Researcher: How does a nanobody grip a surface that mixes a helix, a strand and a charged loop? That is the problem at this site on RsxG, an electron transport complex subunit from a Synergistales bacterium, where oily side chains lie among polar groups that are costly to bury unpaired.

The target sequence is: MGYNLTVTPKGYGGLIEMVVGIDDEGKLIDIKILSHTETPGLGAKAADPAFSDQFEKKNVDRIVITKSAPTEENEVQAISGATITSSAVADGVNTALEYWSKNLKGEGNK

The starting nanobody is: QVQLVESGGGSVQAGGSLRLSCAASGQTSSIKRYGWFRQAPGKEREGVAALDIKYGVSYYADSVKGRFTVSLDNAKNTVYLQMNSLKPEDTALYYCAAAVATKGDPLRPSNYDYWGQGTQVTVSA

The two are predicted to dock like this:
């Protein structure tokens, strides 16, 4: 059980509409990019599994973007040449995680 | 006090679209969350969609995910429900609701303080 929360962080080309799945314990399940106007071949890769799958099954309070290979559970590697888009997606996830922690924690068990 | 007035309801064939509007007036700066609810004859009122103003987070009932989108024009204090790919089971009286607190399940009616009178949506096969 959990919540699929929709957020709209500001990317490079405009707002990115995305869904963040969070379980009853606050674990990040996954993300799905619904729409965007990011640059083809760069930020548009945010919807590709190579990038979006990195957010799956993470037990973290916050995601940080790294340009290097991730060494910690809370790290997600940026899309090459699209750090602004990558950071926007992480911001969306972090907004959803904070929203869950402040407003929804404990409601899924009731 | 806050007043909510829904509009945009009507009749549409299955597969069609409608956009509902909810104009908020009064002490609107106190509103932290909007919700859309619906009630079909003989059924309990159920949550459809909600939007948290501070976080910009929205949440949807499973039955409408991917088809409905809630949005806010903060300058007009107007919340919208865009309903696409409508089905006969979406037929109901749709209510706009507003809350001054953000904690708790966004689709639970008891978490909302102000209610509109509703606008009818009828979807024919």
């Amino acid at each position: 059980m959990g919540y699929n929360l929709t957020v709209t962080p500001k990317g490079y080309g405009g707002l990115i509409e995305m869904v963040v799945g969070i379980d009853d314990e606050g674990k990040l399940i996954d993300i799905k990019i619904l729409s965007h106007t990011e640059t083809p071949g760069l930020g548009a890769k945010a919807a590709d599994p190579a990038f979006s799958d990195q957010f799956e099954k993470k037990n973290v309070d916050r995601i940080v973007i790294t340009k290097s290979a991730p060494t910690e559970e809370n790290e997600v590697q940026a899309i090459s040449g699209a750090t602004i888009t990558s950071s926007a997606v992480a911001d969306g996830v972090n907004t959803a995680l904070e929203y869950w922690s402040k407003n929804l924690k404990g409601e899924g068990n009731k | 006090q806050v007043q909510l007035v829904e509009s945009g309801g009507g009749s549409v064939q299955a597969g069609g679209s409608l956009r509902l509007s909810c104009a908020a007036s009064g002490q609107t700066s106190s509103i932290k969350r909007y919700g859309w609810f619906r009630q079909a004859p003989g059924k309990e009122r159920e949550g459809v969609a909600a939007l948290d103003i501070k976080y910009g987070v929205s949440y949807y009932a499973d039955s409408v995910k991917g088809r409905f989108t809630v949005s806010l024009d903060n300058a007009k204090n107007t919340v919208y429900l865009q309903m696409n790919s409508l089905k006969p089971e979406d037929t109901a009286l749709y209510y706009c609701a507003a809350a001054v607190a953000t904690k708790g399940d966004p689709l639970r009616p008891s978490n909302y303080d102000y209610w509109g009178q509703g606008t009818q949506v009828t979807v024919s096969a």

Modeller: All the structures and outcomes here are model predictions, untested by experiment. Numbering runs sequentially along each chain, without an antibody scheme.

In the binder's CDR2 loop, Tyr55 rests against the target's helical Thr95, Glu98 and Tyr99. Binder Asp52 and Val57 also meet Tyr99, while Val57 and Tyr59 reach the target strand, where Ser58 makes a backbone hydrogen bond to target Thr6. In CDR3, Thr102 and the Gly104 backbone hydrogen-bond to target Asn103, and Arg108 forms a salt bridge with target Glu107. Each step mutates the binder and is compared with the working design, the best so far.

Researcher: What does Y55K do in CDR2?

Modeller: It brings a large predicted loss. Lysine still lies against target Tyr99 but gives up Thr95 and Glu98. A thin, flexible chain probably cannot cover the helix as a flat ring does.

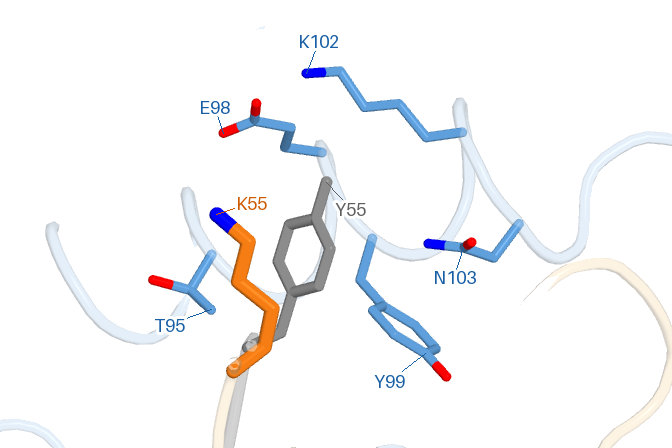
Y55K near target Thr95, Glu98 and Tyr99, with the old side chain gray, the new one orange and target residues blue. Throughout, dashed lines are the polar contacts of just the one model drawn; a bond that most other predictions lack is treated as absent in the text.

Researcher: And Y55R/T102P, which changes both loops?

Modeller: The predicted loss is again large. Arg55 contacts and hydrogen-bonds to target Thr95 and pairs with Glu98, but leaves Tyr99. Pro102 has no stable partner. The binder's Arg33 and Asp105 now bond to target Asn103 in place of Thr102 and Gly104. These new polar links evidently fall short, though either mutation could be responsible.

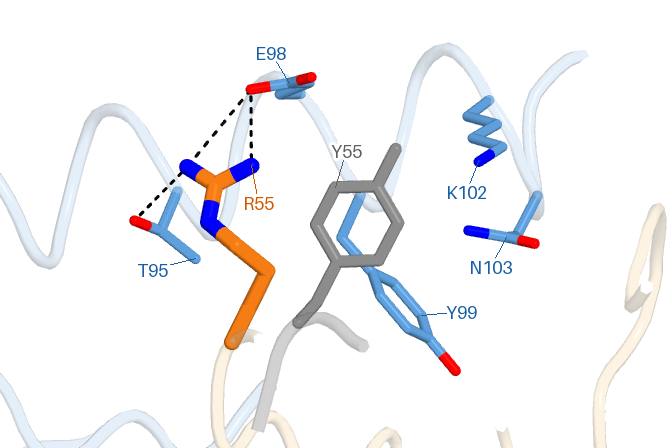
Y55R beside target Thr95, Glu98 and Tyr99.

Researcher: What about Y55F?

Modeller: The prediction is essentially unchanged. Phenylalanine covers the same helix residues as tyrosine, suggesting that the ring matters and the hydroxyl is dispensable. The working design keeps Tyr55.

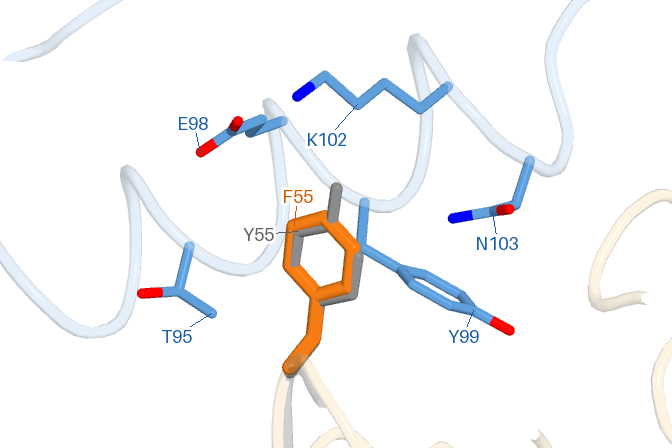
Y55F beside target Thr95, Glu98 and Tyr99.

Researcher: How does Y55N fare?

Modeller: That is a predicted loss. The small amide keeps only target Thr95, apparently lacking the reach to cover Glu98 and Tyr99.

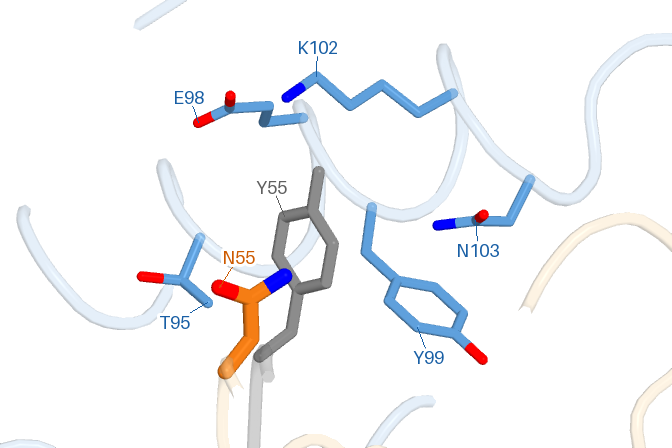
Y55N with target Thr95, Glu98 and Tyr99.

Researcher: What comes of S58D/D105N?

Modeller: A large predicted loss, with no reliable placement of the binder. Ser58 had bonded to the target strand, while Asp105 in CDR3 only grazed target Tyr3 and Glu107. A negative charge moves from one loop to the other, but neither mutation can be singled out.

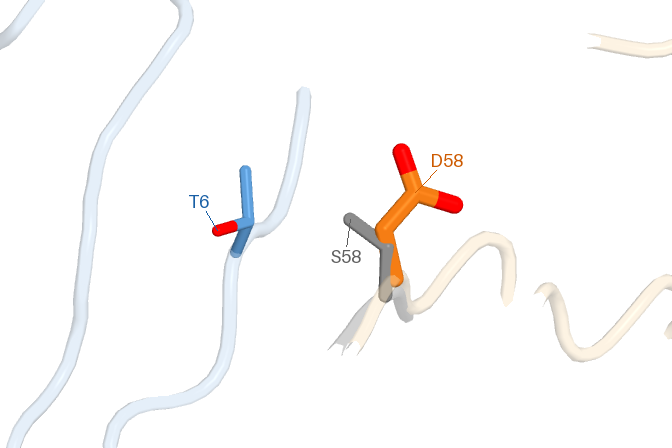
S58D next to target Thr6.

Researcher: And S58A?

Modeller: It makes no appreciable predicted difference, so Ser58 stays. Alanine preserves the hydrogen bond to target Thr6, which runs between backbones and needs no serine hydroxyl.

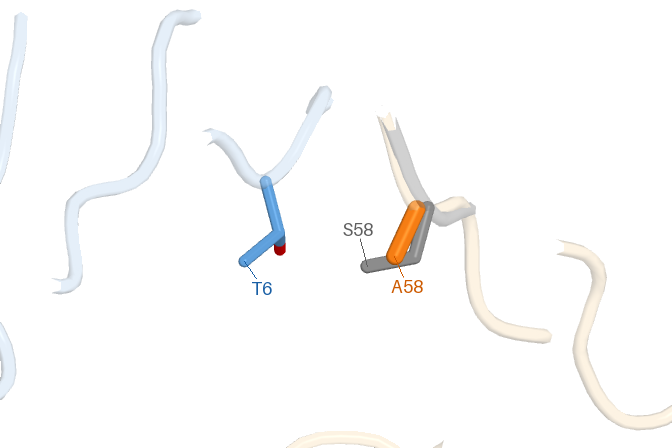
S58A next to target Thr6.

Researcher: What does T102Q do in CDR3?

Modeller: It gives a predicted gain and enters the working design. Threonine's hydrogen bond to target Asn103 disappears, and the longer glutamine merely brushes Tyr99 and Asn103. The contacts do not explain the improvement.

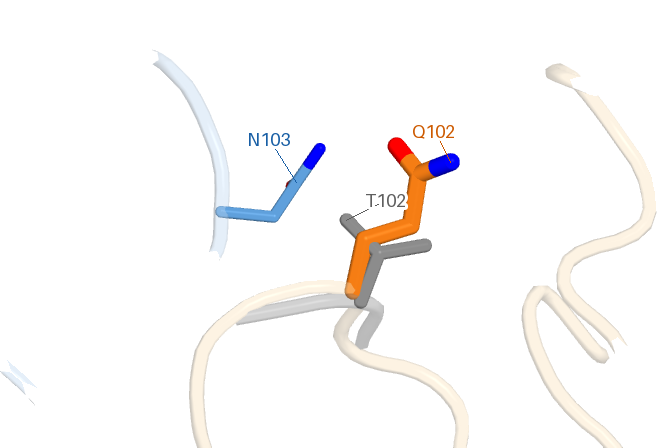
T102Q near target Asn103.

Researcher: How about G104N, in the same loop?

Modeller: The result is a large predicted loss, and the binder's position becomes uncertain. Gly104 had bonded to the backbone of target Asn103. Glycine takes little room and permits unusual backbone angles, and either property may be needed here.

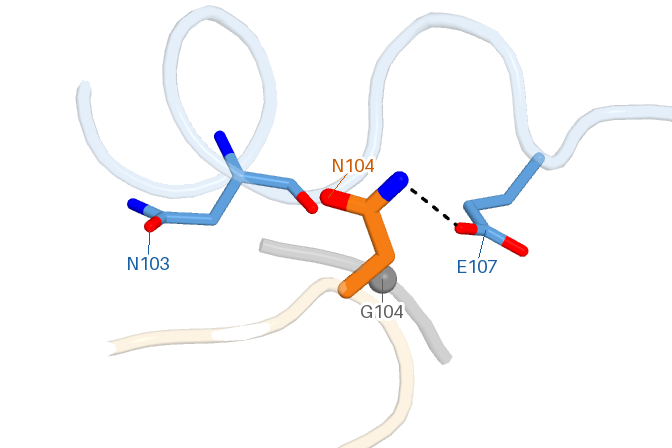
G104N near target Asn103 and Glu107.

Researcher: What happens with Y55D/K103Y?

Modeller: Together they cause a large predicted loss, leaving no dependable pose. Aspartate replaces the ring on the helix with a negative charge near target Glu98, a plausible repulsion. But binder Lys103, which lay against target Asn103, changes too, so the cause is unresolved.

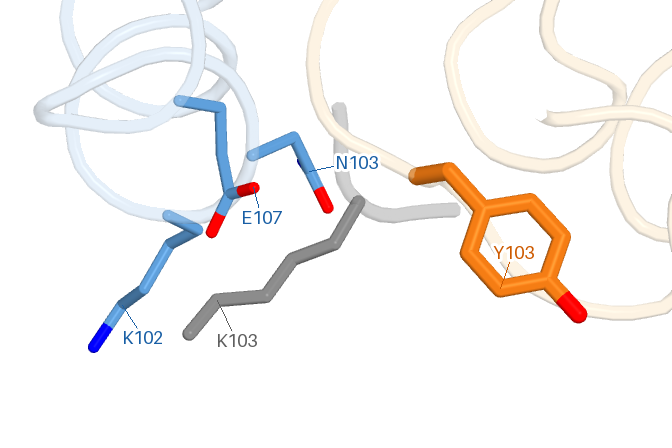
K103Y laid onto the earlier design's pose, with target Lys102, Asn103 and Glu107.

Researcher: And Y55N/G56I, side by side in CDR2?

Modeller: This step also shows a large predicted loss, without a settled binding mode. Gly56 had skimmed target Thr6, Val7 and Thr8. Since Y55N alone cost less, albeit before T102Q, branched isoleucine may add crowding or strain the loop.

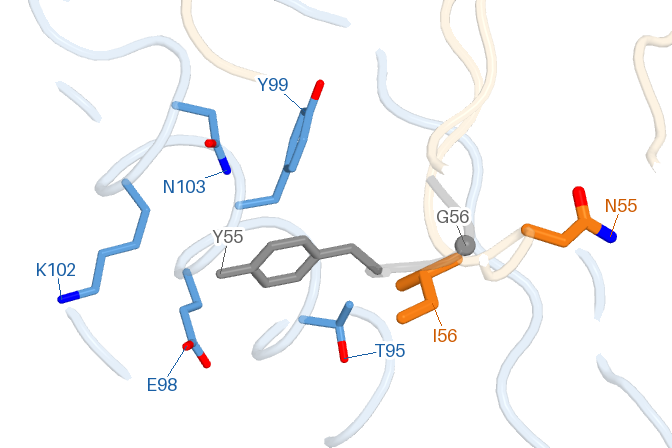
Y55N/G56I laid onto the earlier design's pose, with target Thr95, Glu98 and Tyr99.

Researcher: What about R33A/D105Y, in CDR1 and CDR3?

Modeller: The pair yields a predicted gain, and both are carried forward. Arg33 only grazed target Tyr99, and alanine makes no lasting contact. Where Asp105 was marginal, Tyr105 lies against target Tyr3 and adds a hydrogen bond to Glu107 involving backbone, although binder Tyr59 leaves target Asn4. Aromatic packing and removing an acid near Glu107 could both help, but R33A may share the credit.

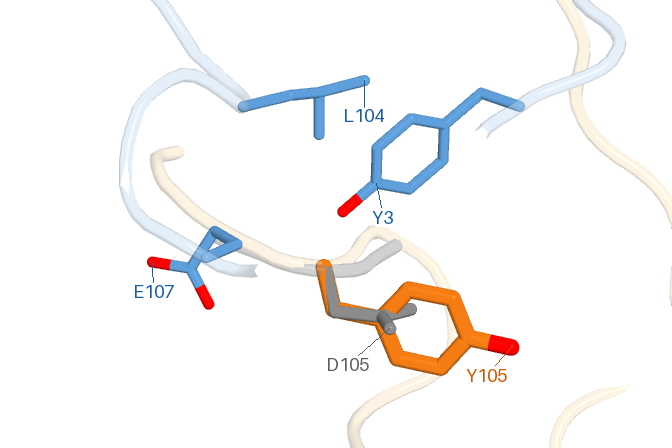
D105Y among target Tyr3, Leu104 and Glu107.

Researcher: How does Y55H compare?

Modeller: There is a large predicted loss. Histidine retains target Glu98 and Tyr99 but loses Thr95. Aromaticity alone seems insufficient when the ring is smaller and more polar.

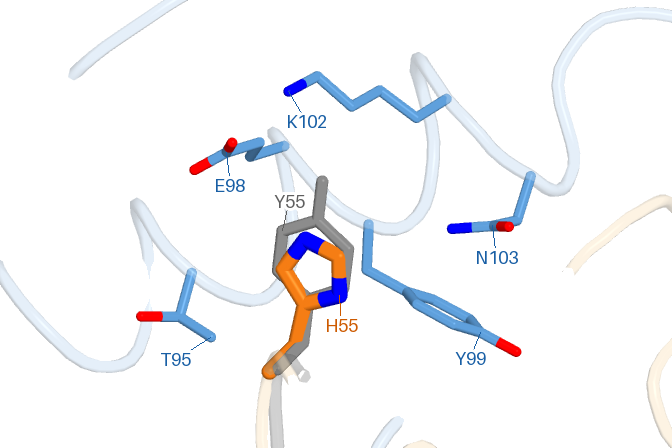
Y55H beside target Thr95, Glu98 and Tyr99.

Researcher: And Y55D/Y105L?

Modeller: It produces a large predicted loss, and the complex has no trustworthy arrangement. One ring had covered the target helix and the other had met target Tyr3. With both gone, leucine's own effect is unknown.

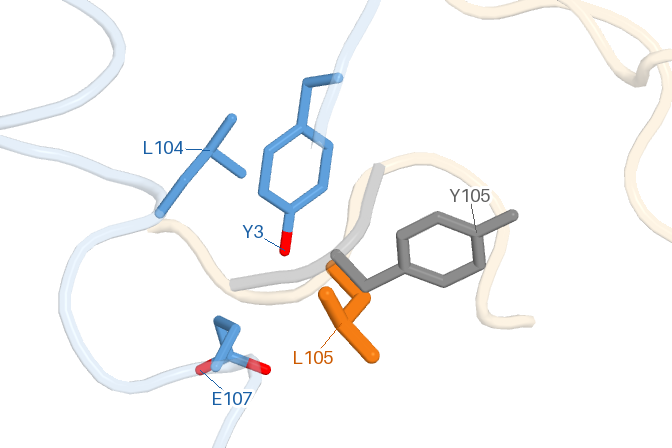
Y105L laid onto the earlier design's pose, with target Tyr3, Leu104 and Glu107.

Researcher: What does P106L do in CDR3?

Modeller: The prediction stays about level, so Pro106 remains. Proline brushed target Tyr99 and Leu104, and leucine brushes only Tyr99. Meanwhile, binder Tyr59 trades target Tyr3 for Leu5 and Tyr99, hydrogen-bonding to the latter, with no net benefit.

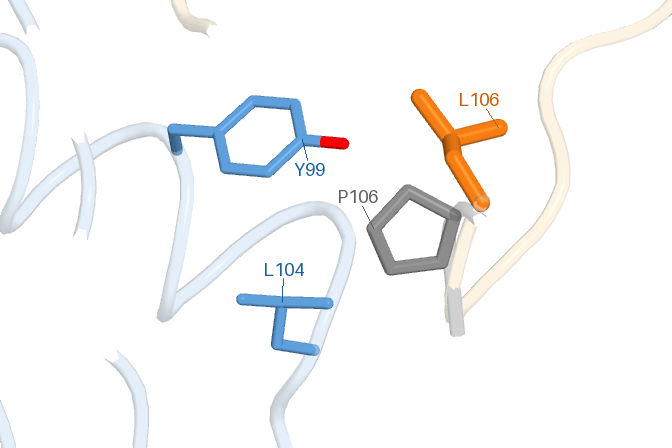
P106L near target Tyr99 and Leu104.

Researcher: What about S58Y?

Modeller: No real change is predicted, and it is not kept. The backbone bond to target Thr6 persists, the new ring leans on that residue, and binder Tyr59 picks up target Asn4 and Leu5. Extra contact along this strand need not mean stronger predicted binding.

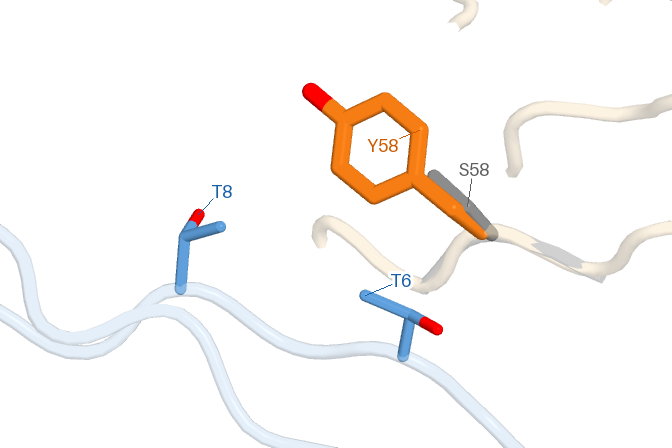
S58Y beside target Thr6 and Thr8.

Researcher: How does G104R/Y105W fare?

Modeller: A large loss is predicted. Arg104 lies against target Asn103 and bonds to the backbone of target Lys105. Trp105 takes over the backbone bond to Asn103, leaving target Tyr3 for Glu107 and Lys110. Binder Tyr55 and Tyr59 gain contacts, but Arg108 loses its salt bridge. The loop seems to be displaced, consistent with a need for glycine, although tryptophan may contribute.

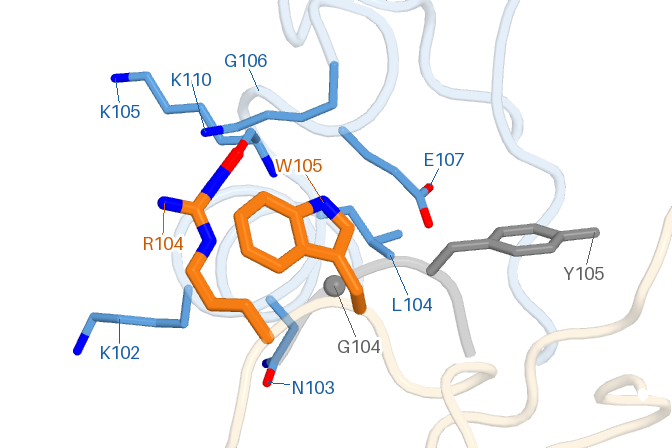
G104R/Y105W with target Asn103, Lys105, Glu107 and Lys110.

Researcher: And Y55F on the present working design?

Modeller: Once more the predicted outcome is neutral, and Tyr55 stays. The ring keeps the same helix contacts. Binder Tyr59 regains target Asn4, while binder Lys54 approaches the likewise positive target Lys102.

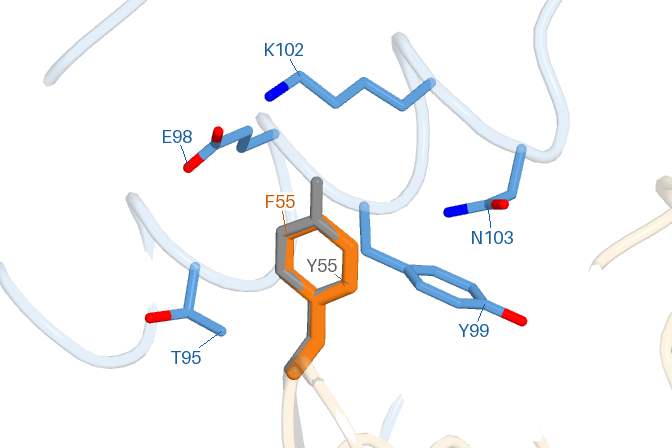
Y55F with target Thr95, Glu98, Tyr99 and Lys102.

Researcher: What comes of P106W?

Modeller: A predicted loss. Tryptophan just grazes target Tyr99, and binder Tyr59 shifts much as it did with leucine. The contacts do not distinguish the two outcomes, though the greater bulk may be harder to accommodate.

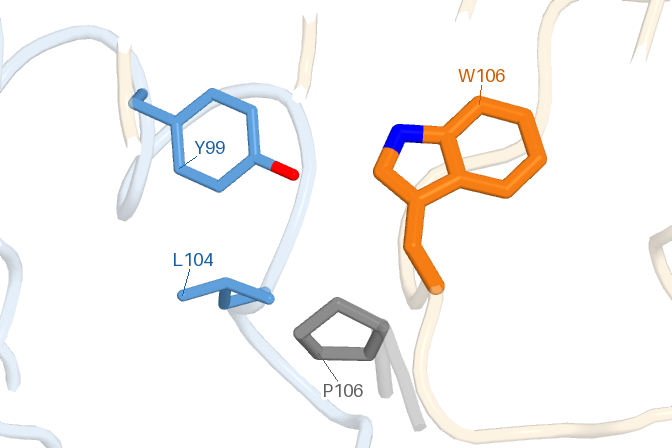
P106W near target Tyr99 and Leu104.

Researcher: And Y55H/R108K?

Modeller: That combination gives a large predicted loss. His55 only skims target Thr95 and Glu98. Lys108 keeps arginine's charge but has no steady partner, so the bridge to target Glu107 is gone. Y55H was already very costly alone, leaving lysine's share unclear.

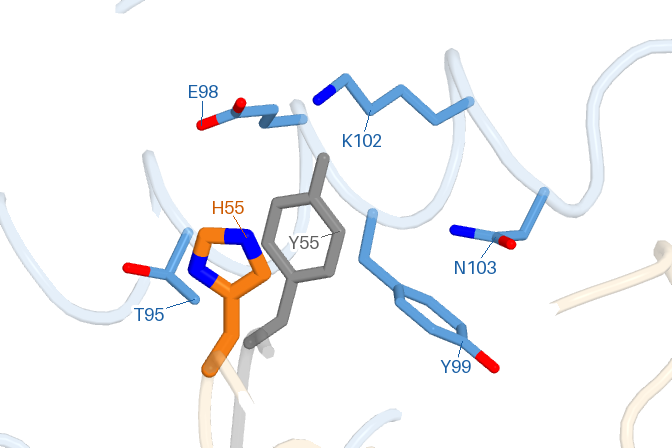
Y55H with target Thr95, Glu98 and Tyr99.

Researcher: Which design is best overall?

Modeller: The one carrying R33A/T102Q/D105Y, a large predicted gain over the start, with a confidently modelled interface.

Its sequence is: QVQLVESGGGSVQAGGSLRLSCAASGQTSSIKAYGWFRQAPGKEREGVAALDIKYGVSYYADSVKGRFTVSLDNAKNTVYLQMNSLKPEDTALYYCAAAVAQKGYPLRPSNYDYWGQGTQVTVSA

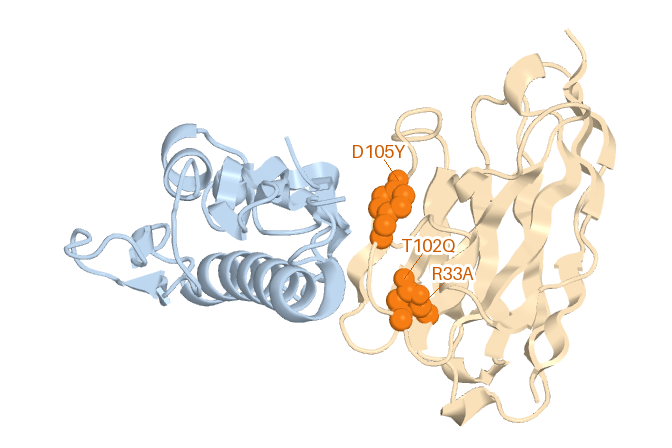
The final complex, with the target pale blue, the binder pale orange and the side chains changed by R33A/T102Q/D105Y as orange spheres.

Researcher: So what does this target want from a binder?

Modeller: The predictions favor tyrosine or phenylalanine at binder position 55, covering target Thr95, Glu98 and Tyr99, with binder Asp52 and Val57 also against Tyr99. Position 58 contributes its backbone to the target strand and accepts serine, alanine or tyrosine, while binder Tyr59 meets target Tyr3.

In CDR3, they favor glutamine over threonine at 102, for unclear reasons, and glycine at 104 for the backbone bond to target Asn103. Tyr105 against target Tyr3 is favored in combination with Ala33. Arg108 pairs with target Glu107 and is worth retaining, though it was never changed alone.

They argue against charged or smaller polar residues at 55, side chains at 104 and tryptophan at 106. New polar bonds did not rescue designs that gave up the ring on the helix or rearranged CDR3.